The target was the rRNA-processing protein UTP23 homolog from Caenorhabditis japonica.

Target sequence: MKVKRIKRANRLLTFFKYNFKFNPPYRVLVDGTFCNAALQEKLNLAEQIPKYLTEATHLMTTKCVLKELENFGPLLYGALVIAKQFEVAECTHSTPRAASDCLAHLARRAASGKTKYLIATQDDELTEKLRGIVGTPIMYIKFKTVLLDNVSVSDFV

Starting minibinder: SSAAEIASLIVRARIFKEEMEAFLARLKAEEEADGEASEEVRMKIRFLTRLLRMTRRNLAELEEMKQ

Every structure and every shift in binding described here was computed, and none was checked by experiment.

## Candidate 1

L48S and M65A changed the binder's second helix, where L48 had rested against target F72 and L75, and M65 against target F143. The thing to know about this pair is that it weakened the predicted interaction. A65 still reached F143, but S48 lost L75 and only grazed F72, so a small polar residue probably suited that greasy patch poorly. The starting design remained the running best.

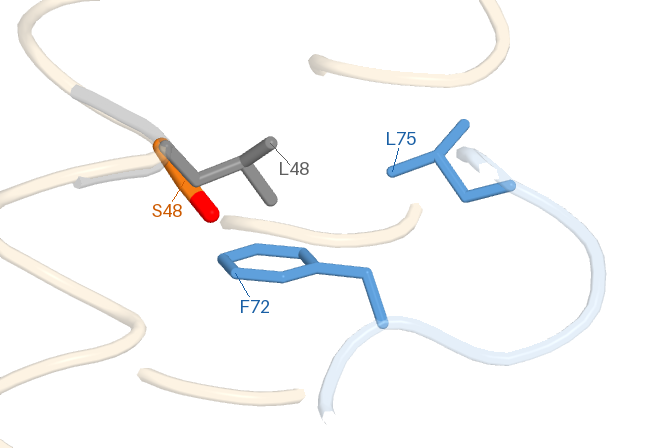
L48S beside target F72 and L75, with the old side chain gray, the new one orange and the target's residues blue. Only one of the repeated predictions is pictured each time, with dashes for its possible hydrogen bonds; a bond that most other predictions lack is treated as absent in the text.

## Candidate 2

L9F and R12Q in the first helix came with E61W and L62Q in the second. L9 had touched target E41 and K144, and R12 had hydrogen-bonded to the backbone of target L39 and Q40. E61 had grazed target K142, and L62 had met target F143. The prediction: a far worse binder. F9 traded K144 for Q40 and W61 reached F143, but both glutamines made only glancing contact. Losing arginine's hydrogen bonds and leucine's packing plausibly contributed.

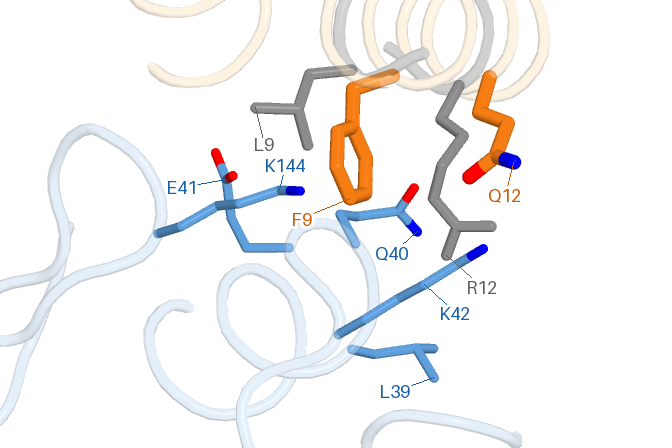
L9F and R12Q with target L39, Q40, E41, K42 and K144.

## Candidate 3

F47Y and M54F altered the second helix. F47 had sat among target T33, E68, F72 and L76, and M54 against target T33, Q122 and D123. Should both be made, recognition of the target was expected to deteriorate. Y47 kept the same neighbours, while F54 touched target A37 and Q122. Burying a hydroxyl or losing methionine's flexible fit could have been the cost, but the contacts did not settle which.

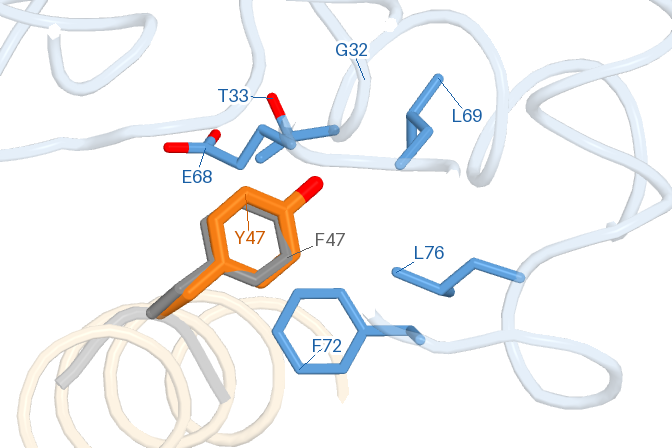
F47Y among target T33, E68, F72 and L76.

## Candidate 4

E5N and F16W changed the first helix, and R57S and N58K the second. E5 and R57 had formed salt bridges with target K144 and D124, respectively. F16 had lain against target N36, Q40, L75 and L76, and N58 had brushed target E41. Predicted binding afterwards was much weaker. W16 kept its partners and K58 paired with E41, but both original bridges vanished, and binder L9, R12 and M20 lost contacts. One new charge pair apparently could not repay those losses.

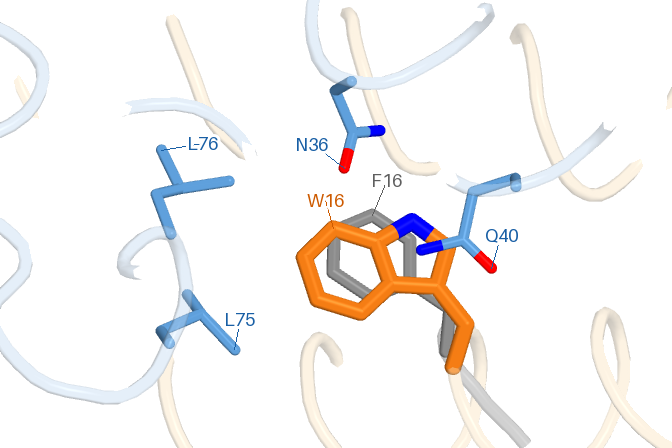
F16W with target N36, Q40, L75 and L76.

## Candidate 5

In the second helix, F47L replaced the ring lying among target T33, E68, F72 and L76, and R53L replaced an arginine paired with target D124 and E125. With these in place, the binder was predicted to fall far short of the running best. L47 reached only E68 and F72, and L53 had no stable partner. Leucine probably underfilled the ring's site, though the lost salt bridges could also have mattered.

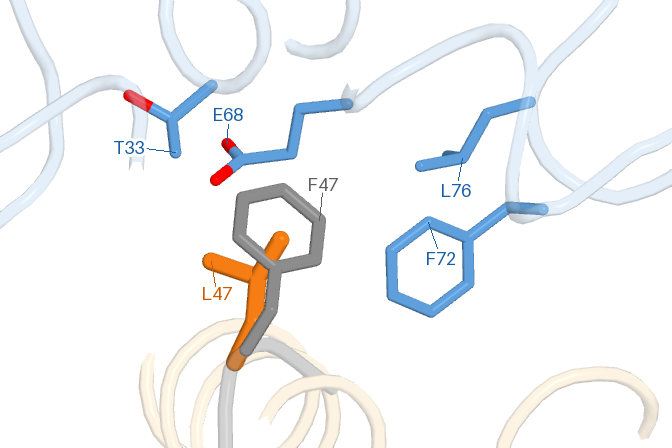
F47L with target T33, E68, F72 and L76.

## Candidate 6

K44I and R53Y also lay in the second helix. K44 had touched target N71 and F72, hydrogen-bonding to the N71 backbone, while R53 had bridged target D124 and E125. The point to know is that the pair greatly weakened the modelled interaction. I44 kept the packing without the hydrogen bond, and Y53 merely skimmed D124. Binder E5, F47 and L51 also lost contacts, suggesting a disturbance that spread along the interface.

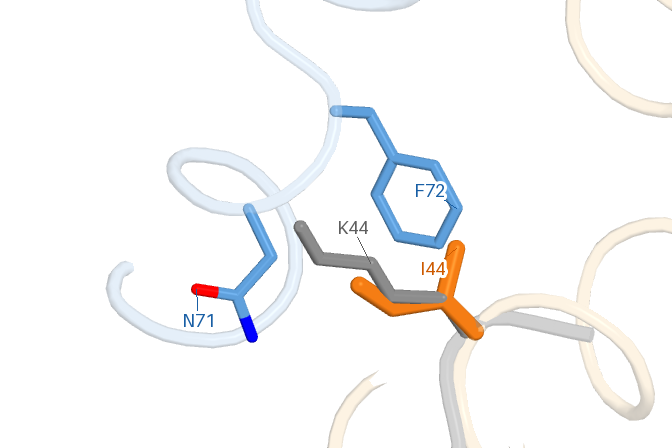
K44I beside target N71 and F72.

## Candidate 7

R12E in the first helix accompanied F47W, E61I and L62Y in the second. R12 had bonded to the target backbone near K42, and F47 had filled the site between target T33 and F72. E61 had grazed target K142, and L62 had touched target F143. The computed result: a worse binder. E12 paired with K42, while W47 and Y62 hydrogen-bonded to target E68 and E41, respectively. However, the backbone bonds disappeared, and binder R53 and R57 each lost a salt bridge. The larger ring may have displaced its helix.

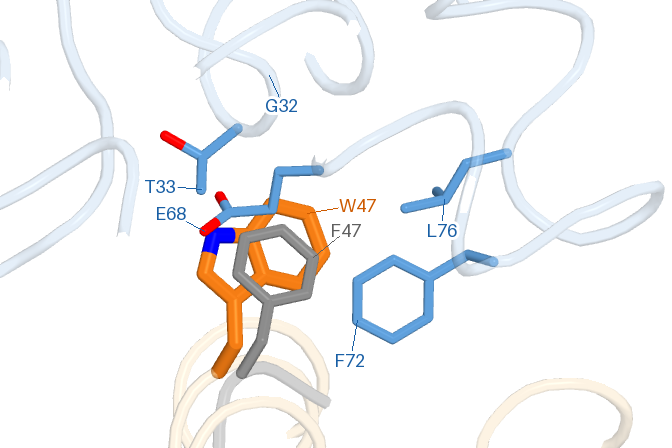
F47W with target G32, T33, E68, F72 and L76.

## Candidate 8

E5Q, F47M, N58F and M65L spanned both helices. E5 had paired with target K144, F47 had reached target L76 and its neighbours, N58 had brushed target E41, and M65 had met target F143. Were all four made, recognition was predicted to decline. F58 rested on E41 and L65 on F143, but Q5 lost the salt bridge and M47 lost L76. A neutral amide and a flexible chain were probably poor substitutes for a charge and a ring.

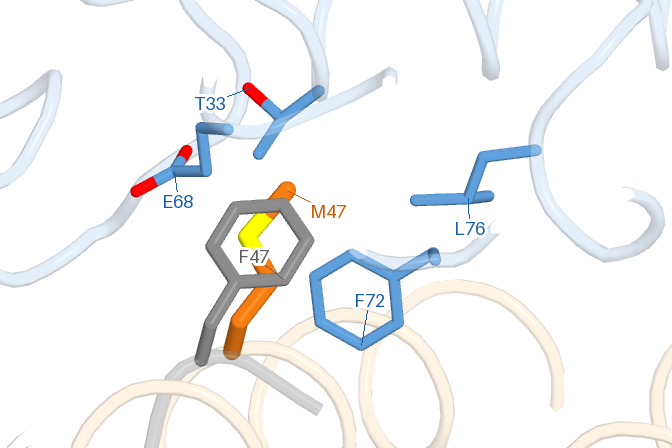
F47M among target T33, E68, F72 and L76.

## Candidate 9

S1M and K44M were made on the starting design, still the running best. S1, in the opening loop, had lacked a stable partner, while K44 had touched target N71 and F72 and bonded to the N71 backbone. Computed binding after these changes was stronger, and both were carried forward.

M1 lay against target F143 and K144, and M44 kept lysine's packing without its hydrogen bond. Binder E40 gained a hydrogen bond to N71, and binder E61 engaged target K142 and F143. Extra nonpolar cover near two target rings probably helped, although neither change was tested alone.

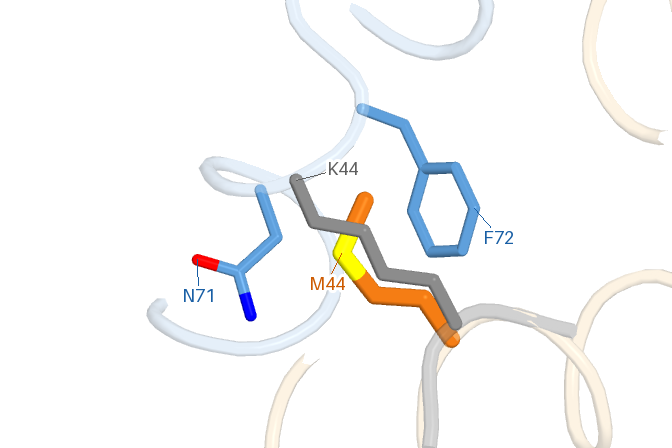
K44M beside target N71 and F72.

## Candidate 10

L48A and M65R replaced second-helix residues that had touched target F72 and L75, and target F143, respectively. With them in place, the binder matched the running best in predicted binding. A48 kept F72 and R65 kept F143, while binder L51 gained target L76 and binder E61 lost its salt bridge. Alanine's methyl group and arginine's long stem may have preserved enough packing. Neither change was kept.

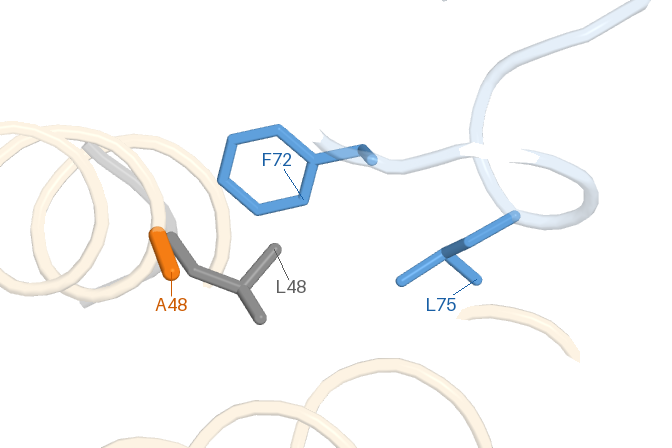
L48A beside target F72 and L75.

## Candidate 11

M20L in the first helix joined F47E, L51Y and E61Q in the second. M20 had touched target L75, F47 the site around target E68 and F72, L51 target T33, and E61 target K142 and F143. The thing to know about this set is that it sharply weakened the predicted interaction. L20 held L75 and Y51 hydrogen-bonded to the backbone of target G32 and T33, but Q61 lost its salt bridge. E47 put a negative charge beside E68, probably adding repulsion to the loss of the ring.

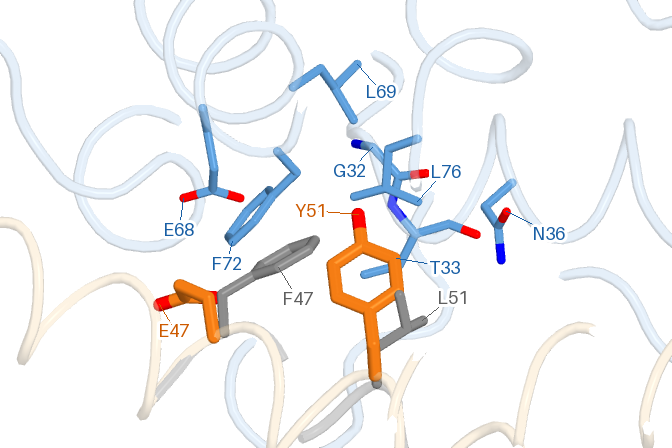
L51Y and F47E with target G32, T33, N36, E68, F72 and L76.

## Candidate 12

E40K and M43R sat early in the second helix. E40 had paired with target K67 and hydrogen-bonded to target N71, and M43 had touched target A98. The forecast: no real change in binding. K40 lost both polar bonds but still leaned on N71, and R43 stayed against A98, suggesting that long side chains of differing charge could serve here. The running best stood.

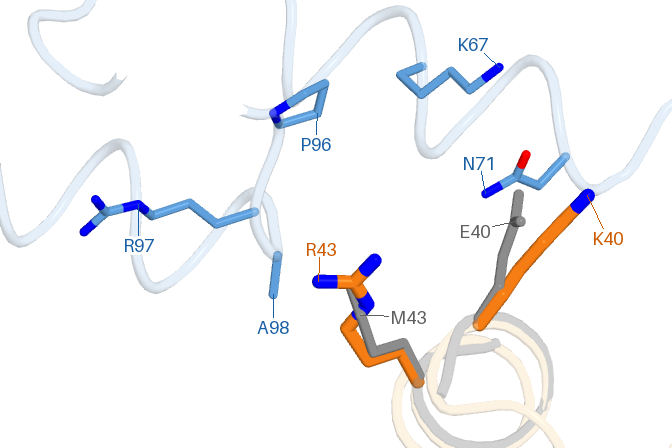
M43R and E40K with target K67, N71, R97 and A98.

## Candidate 13

M43R and L62Y lay toward opposite ends of the second helix, where M43 had met target A98 and L62 target F143. Should both be made, recognition was expected to continue essentially unaltered. Both contacts survived, and Y62 added a hydrogen bond to target E41, perhaps worth little more than the bonds to water it replaced. The pair was set aside.

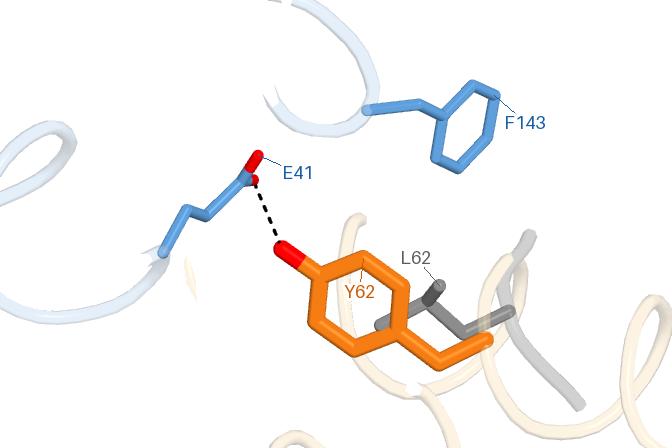
L62Y with target E41 and F143.

## Candidate 14

R53L and M54F changed neighbours in the second helix. R53 had bridged target D124 and E125, while M54 by now only skimmed target Q122 and D124. Predicted binding afterwards was about the same, and neither was adopted. L53 made no lasting contact, and F54 settled against Q122. Either the salt bridges were dispensable here or the added packing offset their loss.

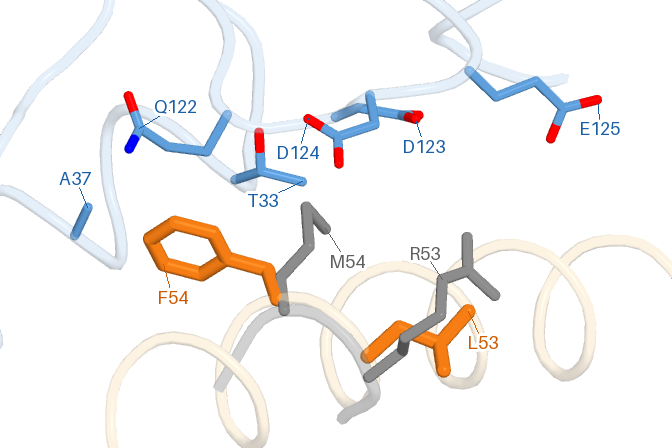
M54F and R53L with target Q122, D123, D124 and E125.

## Candidate 15

L9W and F23L changed the first helix, where L9 had touched target E41 and K144, and F23 target F72 and L75. With these in place, the binder was predicted to underperform the running best. W9 added target F143, but binder M1 lost its packing, binder E5 lost its salt bridge, and L23 no longer reached L75. Tryptophan may have crowded its neighbours while leucine left part of the hydrophobic patch uncovered.

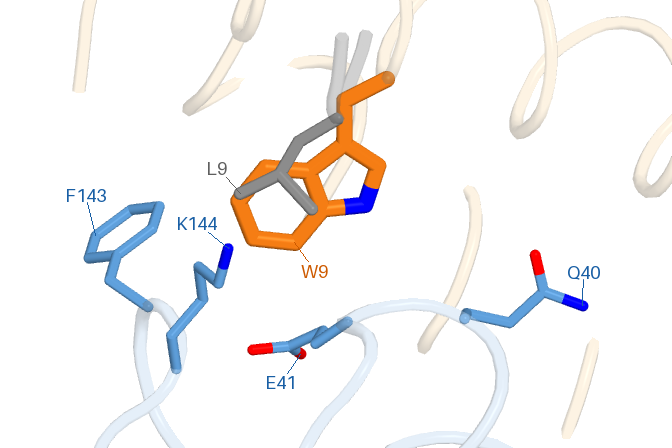
L9W with target Q40, E41, F143 and K144.

## Candidate 16

R12E, M20D and F23W in the first helix came with N58M in the second. R12 had bonded to the backbone of target Q40, M20 and F23 had shared target L75, and N58 had touched target F143. What matters about this set is that it greatly weakened the computed interaction. The binder could not be placed reliably, so its new contacts were unknown. A charged aspartate facing L75 was a plausible liability, but only a conjecture.

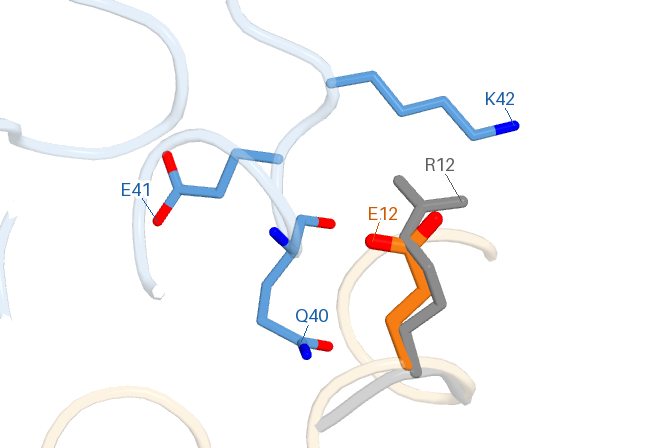
R12E, with the variant overlaid on the earlier design's pose, near target Q40, E41 and K42.

## Candidate 17

E40K, M54I, L62Y and M65R ran along the second helix. E40 had engaged target K67 and N71, M54 had grazed target Q122 and D124, and L62 and M65 had shared target F143. The prediction: a better binder, so all four were kept.

I54 fitted against target T33, Q122 and D123. Y62 hydrogen-bonded to target E41 and shared F143 with R65, while K40 stayed against N71. Binder I6, M43 and R50 also gained contacts. The other three changes had each appeared in neutral candidates, which hinted that compact, branched isoleucine helped, but a joint effect remained possible.

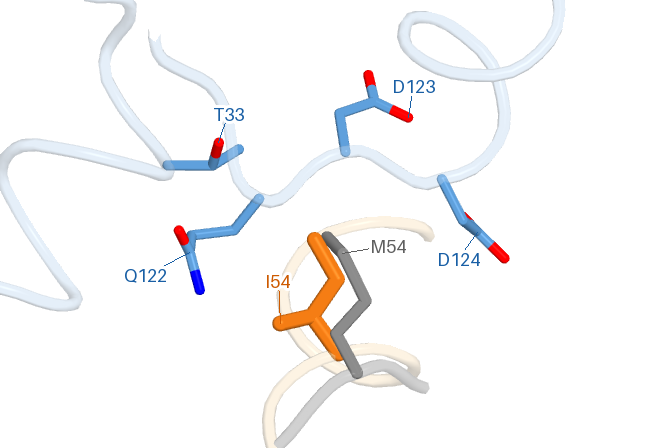
M54I with target T33, Q122, D123 and D124.

## What this target wants

The best design overall carried S1M, E40K, K44M, M54I, L62Y and M65R, and was predicted to bind far better than the start, with a confidently modelled interface.

Final sequence: MSAAEIASLIVRARIFKEEMEAFLARLKAEEEADGEASEKVRMMIRFLTRLLRITRRNLAEYEERKQ

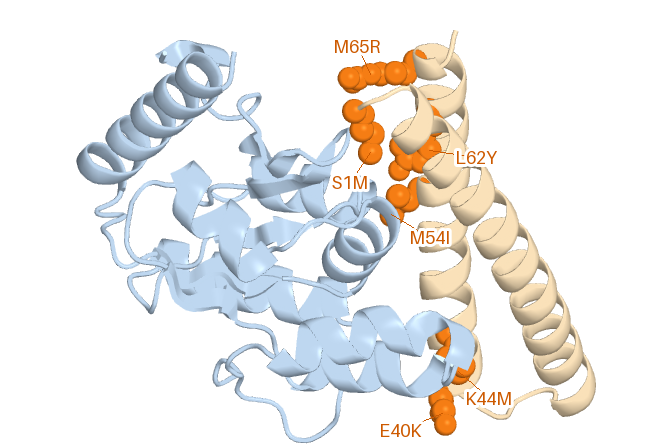
The final complex, with the target pale blue, the binder pale orange and side chains that differ from the start as orange spheres.

The predictions favored a hydrophobic centre, with binder F16, M20, F23, M44, F47, L48 and L51 covering target F72, L75 and L76. Phenylalanine was the safest choice at binder position 47: every candidate replacing it fared worse, though each carried other changes too.

Around that centre, the favored binder kept R12 on the backbone of target Q40, E5 opposite target K144, and R50, R53 and R57 facing the target's acidic D123 to E125, although R53 was once replaced without a net cost. It also set I54 against target T33 and Q122, and gathered M1, I6, Y62 and R65 around target F143.

The predictions disfavored combinations that put acidic or small polar residues in the hydrophobic centre, placed bulky rings at binder position 9, or bought one new bond at the expense of several existing contacts.